The surface that this binder covered ran from a helix bearing exposed tyrosines and acidic side chains across to neighbouring strands and loops with charges of both signs. It belonged to an Archease domain-containing protein from unclassified Candidatus Omnitrophota, and the binder was a helical minibinder of 71 residues. Every structure and binding outcome here came from prediction, and none was measured.

The target sequence, possibly one domain of the full protein, was: MKRYEQFPHTADIGVRAFGRDLKELFENAAFAMFDVIADLEGLKSSIEEKFELKAESYEELLVAWLDELLYNFYTKQIIFSEFKVDEIAENRIKARAFGRSVGANRNRLKTEIKAATYHNLEIKKKDSGYEVEIVFDV

The starting binder was: HLTREEHAAIRLKKFILLFGEDNGIDPDAFFAAMVRKHGGGSEDALYRRVNAYDRMAFYALLRELLAELRQ

The two are predicted to dock like this:
């Protein structure tokens, strides 16, 4: 199954992420966001960050998840490239992200993302799993 | 249903509070200091100002205030 595909959205960037279940959907949405931020090909992880987040809906939880990853990217300068959701419910996620310091990898950086937006944000249940379109503020 | 601007404000406040906490400063005190320094005492003015910045510039302002408070 394709993890995500990119689509244009005016001056911003859109991605459509896919998952067989909600865990994989959130993993692939995070991967999509960082694949927009940087060239992830061949990047070997050496850093692990753990996350436990709460929100009031799956859509709010998705934005909180992506926002927390962005916060860590900017404040700790980690390019995340692998993601594992350990637990997910409509109001809570526990997850791990794996990455490497920007440092010597600065030349991998592509696009600055300011935030994931709520523009038409809806997680859709399909026969083959879940899908979500996310518009990033760049 | 919140607007894009309202969501951005909530997100910015969250990150300012979290940055203070992560660096050992009372989150509310750090946020208040940001409002004073860059918003002229107004949260809305702070949000308008920092929303015009790219994210690297925003996080540079956070580090600048942190350094100032630690002196």
């Amino acid at each position: 199954m394709k993890r995500y595909e990119q689509f244009p959205h005016t001056a911003d960037i859109g991605v459509r992420a896919f998952g067989r279940d909600l865990k994989e959907l959130f993993e692939n949405a995070a991967f999509a966001m960082f694949d927009v931020i940087a060239d992830l090909e061949g990047l070997k992880s050496s850093i692990e960050e753990k996350f436990e987040l709460k929100a009031e809906s799956y859509e709010e939880l998705l934005v909180a998840w992506l926002d927390e990853l962005l916060y860590n990217f900017y404040t700790k300068q980690i390019i995340f490239s692998e993601f594992k959701v350990d637990e997910i419910a409509e109001n809570r996620i526990k997850a791990r992200a794996f990455g490497r310091s920007v440092g010597a990898n600065r030349n991998r950086l592509k696009t600055e993302i300011k935030a994931a937006t709520y523009h038409n944000l809806e997680i859709k249940k399909k026969d083959s799993g879940y899908e979500v379109e996310i518009v990033f503020d760049v | 249903h919140l607007t894009r601007e309202e969501h951005a404000a909530i997100r910015l406040k969250k990150f300012i509070l979290l940055f203070g906490e992560d660096n050992g400063i009372d989150p509310d005190a750090f946020f208040a200091a940001m409002v004073r320094k860059h918003g002229g005492g107004s949260e809305d003015a702070l949000y308008r100002r920092v929303n015009a910045y790219d994210r690297m510039a925003f996080y540079a302002l956070l580090r600048e205030l942190l350094a100032e408070l630690r002196q």

Each variant was compared with its parent, the best design up to that point.

We begin with two replacements made together, L18Q and Y53M. Leu18, on the binder's first helix, lay against the target's Tyr71, while Tyr53, in a binder loop, only grazed the target's Lys114. Under this pair, the interface was predicted to become stronger, and the variant became the parent. Gln18 still lay against Tyr71 and added a hydrogen bond to the target's Glu68, while Met53 remained at the margin. Elsewhere, the binder's Asn51 gained a backbone hydrogen bond to Lys114, and its Arg11 lost touch with the target's Ala115. An amide plausibly suited the acidic neighbourhood better than leucine did, but the credit could not be assigned to either replacement.

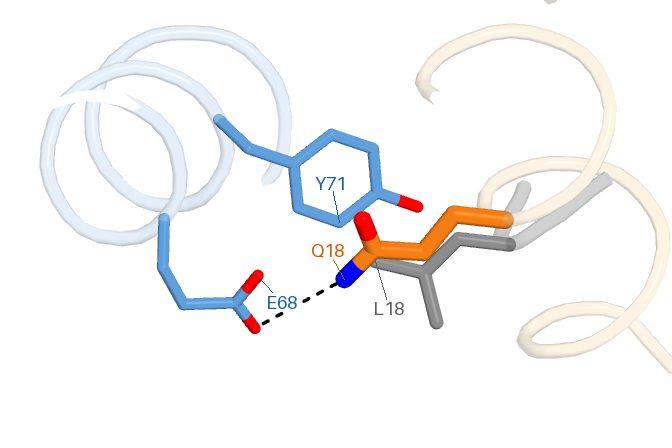
L18Q is shown beside the target's Glu68 and Tyr71, with the old side chain in gray, the new one in orange and target residues in blue. Each close-up shows one of several predicted models, with close polar atoms joined by dashes; some don't hold up in repeat predictions, and the text doesn't count them.

F19L changed the next residue along, which rested on the target's Thr75 and made a backbone hydrogen bond to Tyr71. Note that this replacement was expected to weaken the complex, so the parent stayed. Leu19 kept both contacts and even leaned on Tyr71 as well. The contacts alone did not explain the loss, though a flat ring may have covered this patch better.

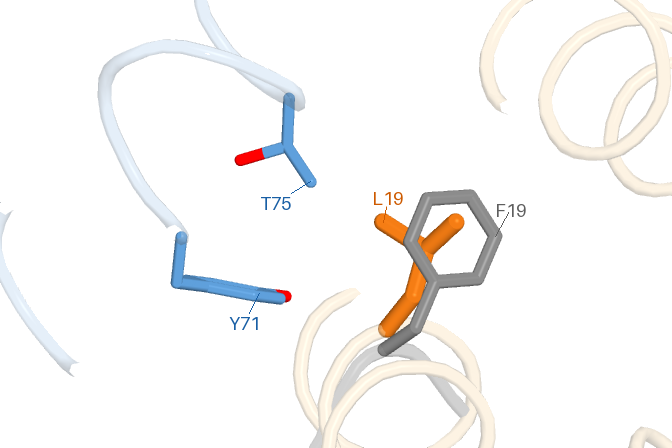
F19L is shown with the target's Tyr71 and Thr75.

R55P lay at the start of the binder's fourth helix, where Arg55 touched the target's Tyr74, Glu112 and Lys114 and made hydrogen bonds to the last two. The thing to know about R55P is that it greatly strengthened the predicted interaction, and it was carried forward. Pro55 touched the same three residues without those bonds, and the binder's Met56 now reached the target's Phe73 and Glu112. The binder's Arg11 regained Ala115, giving up a salt bridge to the target's Asp67 and a hydrogen bond to the backbone of its Ala116. Proline restricts the backbone and often suits the first turn of a helix, so it may have held this segment in a shape that fitted closely.

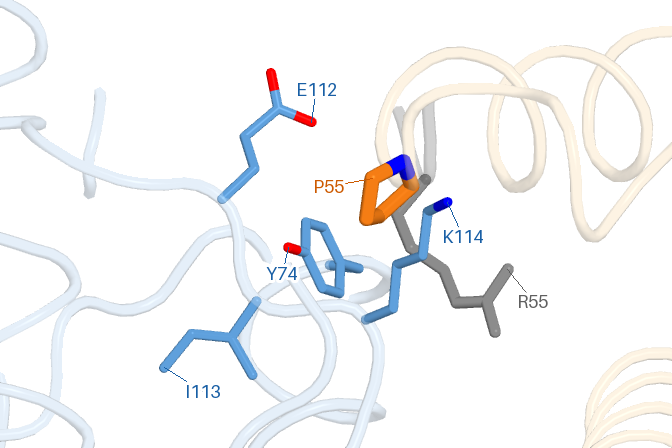
R55P appears among the target's Tyr74, Glu112, Ile113 and Lys114.

Back on the first helix, D22A removed a carboxylate that hydrogen-bonded to the target's Tyr71. Under D22A, the modelled interface became far weaker, and the variant was dropped. The binder could no longer be placed on the target with confidence, so there were no new contacts to read. A tyrosine hydroxyl is a good partner for a carboxylate, and that bond may have helped to locate the helix.

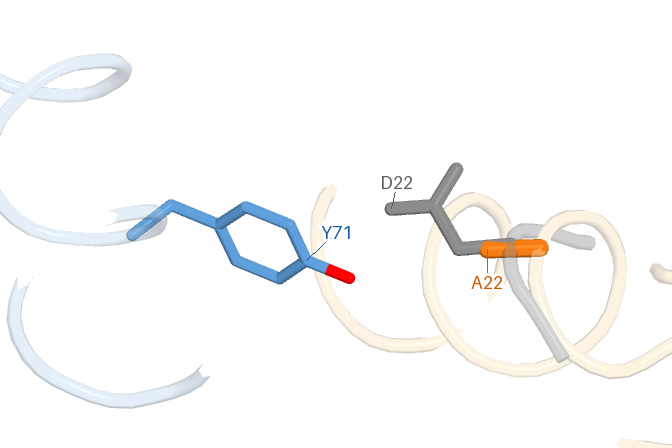
D22A is shown with the target's Tyr71.

P55Q exchanged the proline lying against the target's Tyr74, Glu112 and Lys114 for a flexible, polar residue. This was expected to weaken the complex, and proline stayed. Gln55 touched Tyr74 and Lys114 and made a backbone hydrogen bond to Glu112, but the binder's Met56 no longer nestled against that glutamate. The binder's Arg11 recovered its two earlier polar links. The arrangement resembled the one with arginine, suggesting that close fit here mattered more than extra hydrogen bonds.

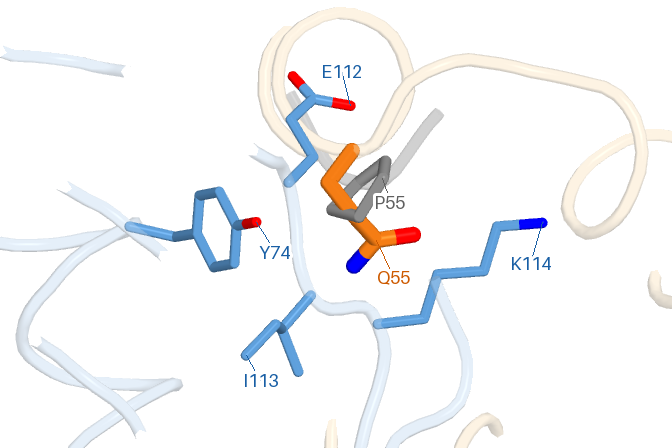
P55Q appears with the target's Tyr74, Glu112, Ile113 and Lys114.

H7L and F19M came together on the first helix. His7 had rested on the target's Tyr118, and Phe19 on Thr75, with its backbone bonded to Tyr71. The thing to know about this pair is that it greatly weakened the computed interaction, and neither replacement was kept. No reliable bound arrangement emerged. Both positions had traded a ring for an aliphatic chain, and either or both could have been responsible.

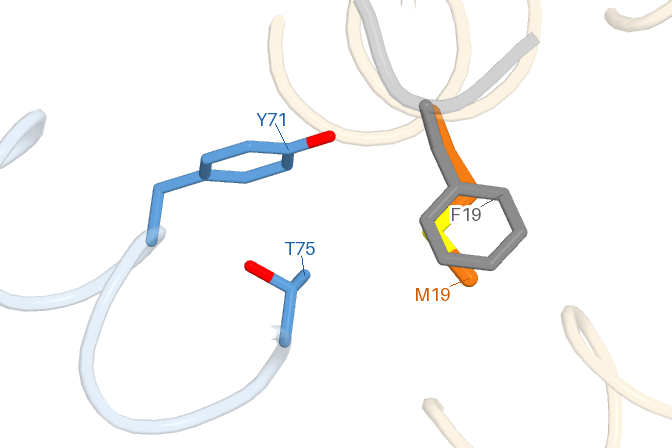
F19M is shown near the target's Tyr71 and Thr75.

F19D put a small acid in place of that same phenylalanine on the target's Thr75. Under this replacement, the interface was predicted to become far weaker, and the parent stood. Asp19 kept the backbone bond and touched Tyr71, but it left Thr75, and the binder's Tyr59 lost its own contact with Tyr71. A partly buried charge was probably a poorer substitute for the ring than even leucine had been.

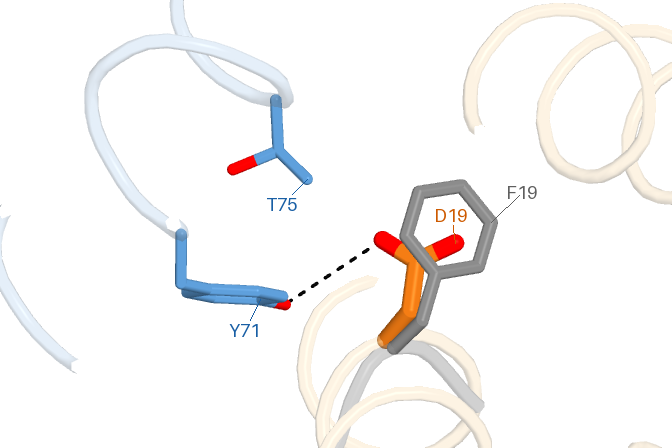
F19D is drawn beside the target's Tyr71 and Thr75.

D28E lengthened an acidic residue on the binder's second helix that had no lasting contact with the target. Note that it was expected to leave the complex about unchanged, and it was not adopted. Glu28 found no steady partner either, as one might anticipate for a conservative change away from the interface.

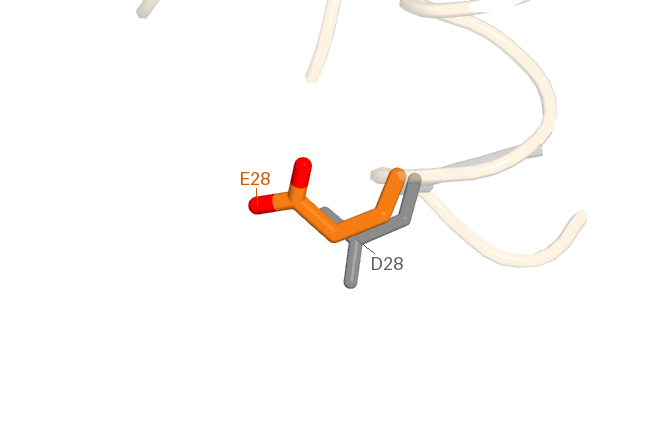
D28E is shown with no target residue near enough to draw.

D54L altered a binder loop where Asp54 sat close to another negative charge, the target's Glu112. The thing to know here is that the predicted interaction was essentially left alone, so Asp54 stayed. Leu54 removed the like-charge pairing and lay against Glu112. Perhaps water had already screened the repulsion, or a greasy side chain gained little beside an acid.

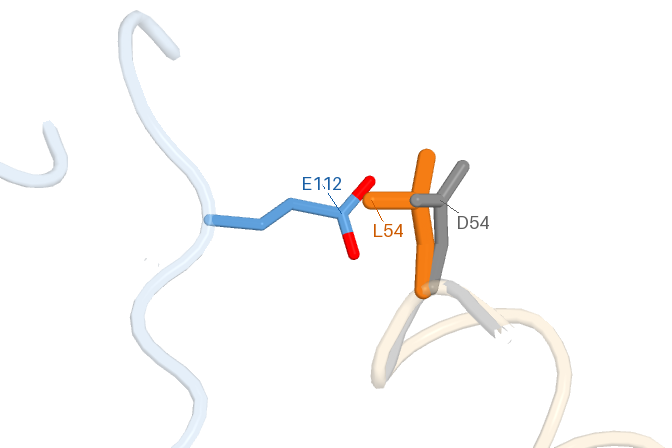
D54L appears next to the target's Glu112.

Q18V replaced the glutamine that hydrogen-bonded to the target's Glu68 and lay on Tyr71. Under Q18V, the modelled interface became far weaker, and glutamine was retained. Val18 still touched Tyr71 but offered Glu68 no partner. The lost bond was one possible cause, although valine also branches close to the backbone, which helices tend to dislike, and it put nonpolar bulk beside a charge.

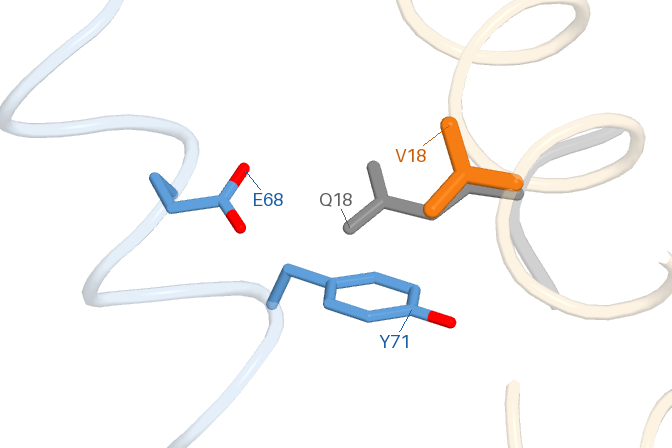
Q18V is shown with the target's Glu68 and Tyr71.

F15I took an aromatic ring off the first helix, where it had pressed against the target's Asp67 and Tyr71. This replacement was expected to strengthen the complex, and it joined the parent. Ile15 kept the contact with Tyr71 and no longer touched Asp67. The smaller side chain may have stopped crowding a carboxylate that was better left open to water or a polar partner.

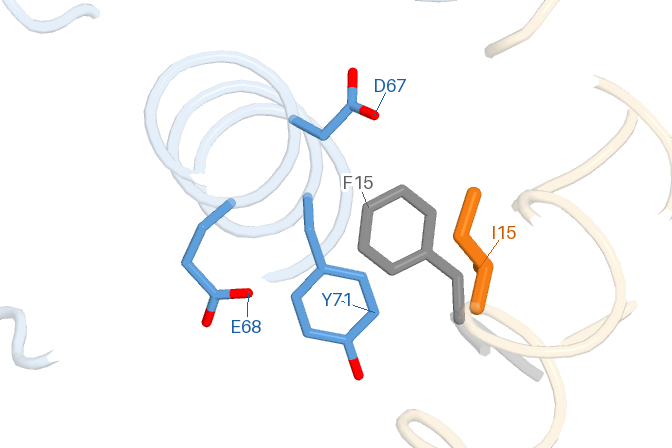
F15I appears among the target's Asp67, Glu68 and Tyr71.

Q18M and P55H changed two parts of the interface at once: the glutamine on the target's Glu68 and Tyr71, and the proline on its Tyr74, Glu112 and Lys114. The thing to know about the combination is that it weakened the predicted interaction, and it was set aside. Met18 kept only Tyr71. His55 kept all three neighbours and added a backbone hydrogen bond to Glu112, but the binder's Met56 again lost its snug fit against that residue. This echoed P55Q, though the two replacements could not be judged separately.

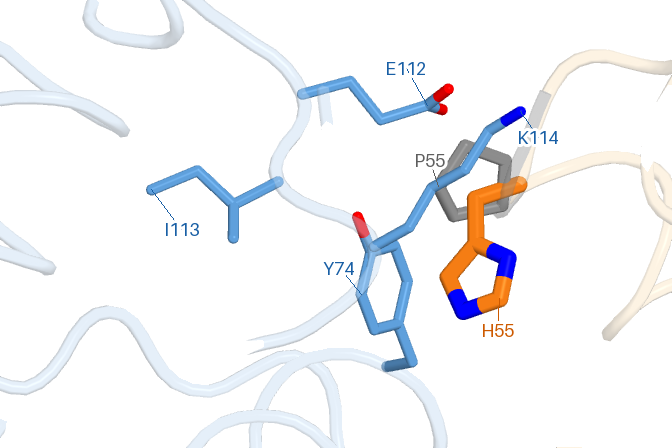
P55H is drawn with the target's Tyr74, Glu112, Ile113 and Lys114.

Q18A trimmed the same glutamine beside Glu68 and Tyr71, and came with N51S, on the third helix, where Asn51 made a backbone hydrogen bond to the target's Lys114. Under these two, the computed interface became neither clearly stronger nor weaker, and the parent stayed. Ser51 preserved the backbone bond, while Ala18 touched Tyr71 with no bond to Glu68. Unless serine compensated, that bond was dispensable. Alanine is small and favors helices, so valine's trouble more likely lay in its shape or nonpolar bulk.

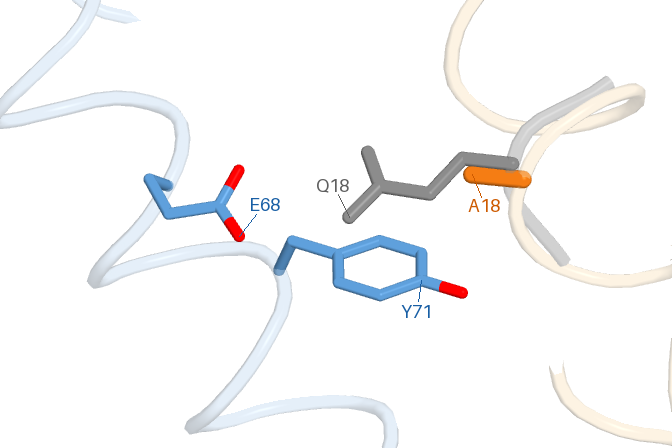
Q18A is shown beside the target's Glu68 and Tyr71.

I15N put a polar side chain where isoleucine lay against the target's Tyr71. Note that it was expected to leave the complex much as it was, and Ile15 remained. Asn15 still touched Tyr71. The binder's Lys14 gained a salt bridge to the target's Asp67, while its Arg11 lost a hydrogen bond to the backbone of Lys114. Those shifts may have cancelled, and modest size seemed to matter more at position 15 than hydrophobicity.

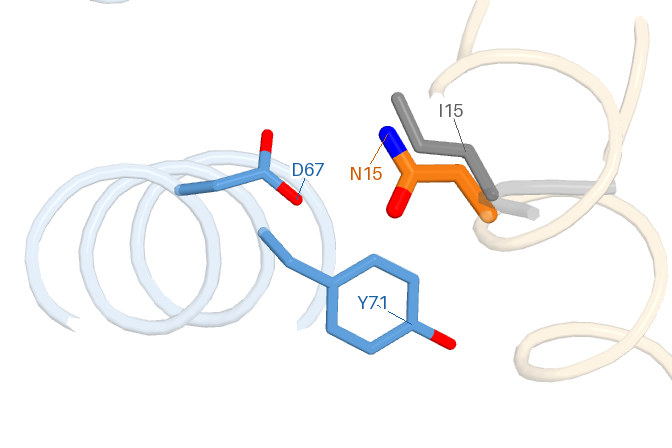
I15N appears with the target's Asp67 and Tyr71.

M53W brought a large ring system to the loop position where methionine just brushed the target's Lys114. The thing to know about M53W is that it weakened the modelled interaction, so it was not kept. Trp53 also only brushed Lys114, but the binder's Met56 lost a backbone hydrogen bond to the target's Glu112. The added bulk may have disturbed the loop leading into the fourth helix.

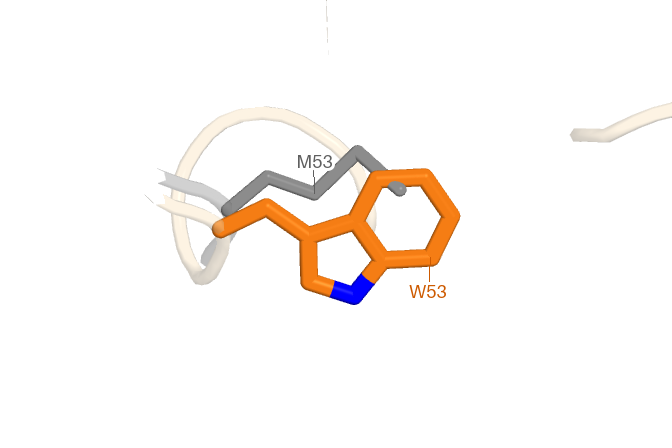
M53W is shown with no target residue close enough to appear.

R4H, near the start of the first helix, replaced an arginine that formed salt bridges with the target's Asp12 and Asp137. Under R4H, the interface was predicted to be about as strong as before, and the parent was unchanged. His4 lost both bridges and made only glancing contact with the target's Thr117 and Asp137. Exposed salt bridges often add little because water competes for the charges, and that may have applied here.

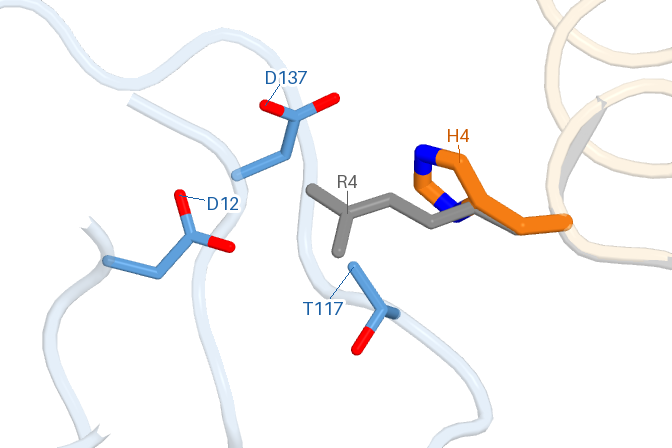
R4H is drawn with the target's Asp12, Thr117 and Asp137.

L65F enlarged a fourth-helix leucine that had no steady partner on the target. It was expected to make little difference to the complex, and it was not carried forward. Phe65 also stayed out of the interface, and the binder apparently accommodated the ring.

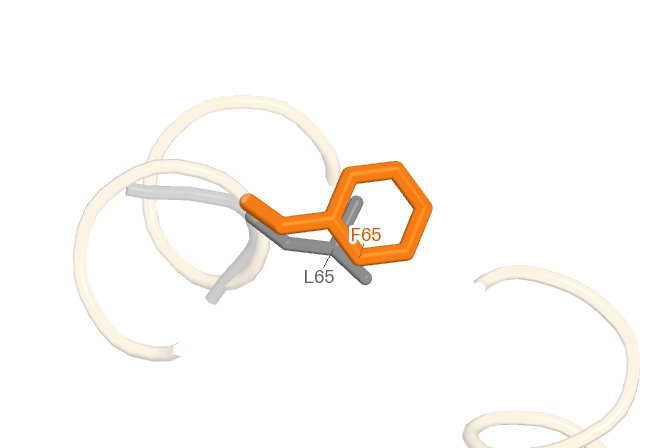
L65F appears without any target residue in drawing range.

R4D and Q18L reversed the charge facing the target's Asp12 and Asp137 and restored leucine where glutamine met Glu68 and Tyr71. The thing to know about this pair is that it greatly weakened the predicted interaction, and both were discarded. Asp4 had no salt bridges and merely skimmed the target's His119, while Leu18 kept Tyr71 without the bond to Glu68. Repulsion between acids and nonpolar bulk beside Glu68 were both plausible costs, in unknown proportions.

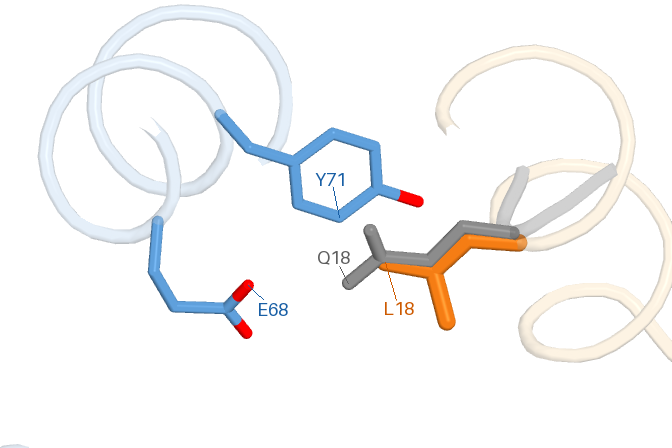
Q18L is shown near the target's Glu68 and Tyr71.

D22I and N51S replaced the aspartate hydrogen-bonded to the target's Tyr71 and the asparagine with a backbone bond to Lys114. Under these replacements, the modelled interface became far weaker, and the parent held. Ser51 kept its bond. Ile22 lay against Tyr71 without bonding to it, and the binder also lost the hydrogen bonds from Gln18 to Glu68 and from the Phe19 backbone to Tyr71. Given D22A, and the earlier neutral variant containing N51S, position 22 was the likelier cause, though this pair did not isolate it.

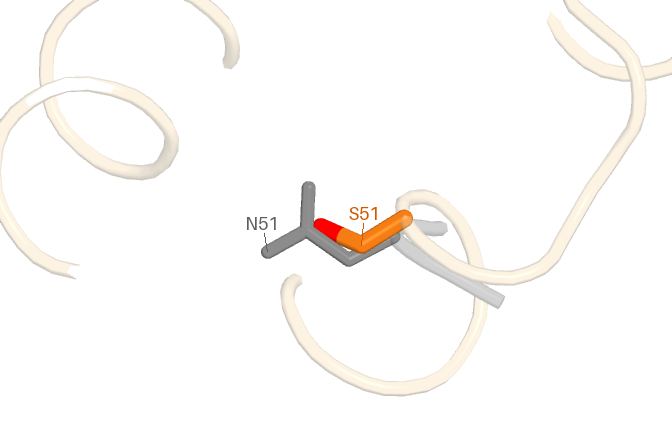
N51S is shown with no target residue near enough to include.

The best design overall was therefore the one carrying L18Q, Y53M, R55P and F15I. It was predicted to bind far better than the start, and its interface was modelled with confidence.

Its sequence was: HLTREEHAAIRLKKIILQFGEDNGIDPDAFFAAMVRKHGGGSEDALYRRVNAMDPMAFYALLRELLAELRQ

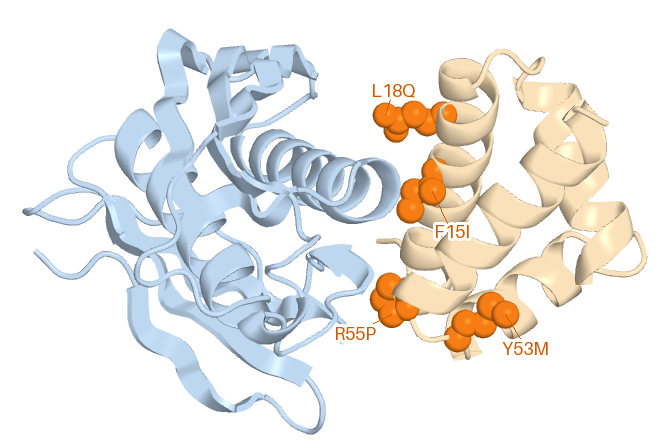
The whole final complex is shown with the target in pale blue, the binder in pale orange and the side chains that differ from the start as orange spheres.

So what did this target want from a binder? Around its Tyr71 and Thr75, the predictions favored an aspartate at binder position 22 to accept a hydrogen bond, a phenylalanine at 19, and something smaller than phenylalanine at 15, either isoleucine or asparagine. At 18, beside the target's Glu68, they favored glutamine and appeared to tolerate alanine. Around the target's Tyr74, Glu112 and Lys114, they favored proline at 55, with Met56 fitted closely alongside. The binder's Arg11, Met56 and Tyr59 all sat in the interface but were never varied, and His7 was never varied alone.

The predictions argued against nonpolar replacements at 22, losing the ring at 19, valine and possibly other sizeable nonpolar residues at 18, giving up proline at 55, and tryptophan at 53. An acid at 4 was suspect, although the salt bridges there seemed optional, and the replacements tried at 28, 54 and 65 mattered little. Above all, they favored side chains whose size and shape fitted the target's exposed tyrosines without crowding the acids beside them.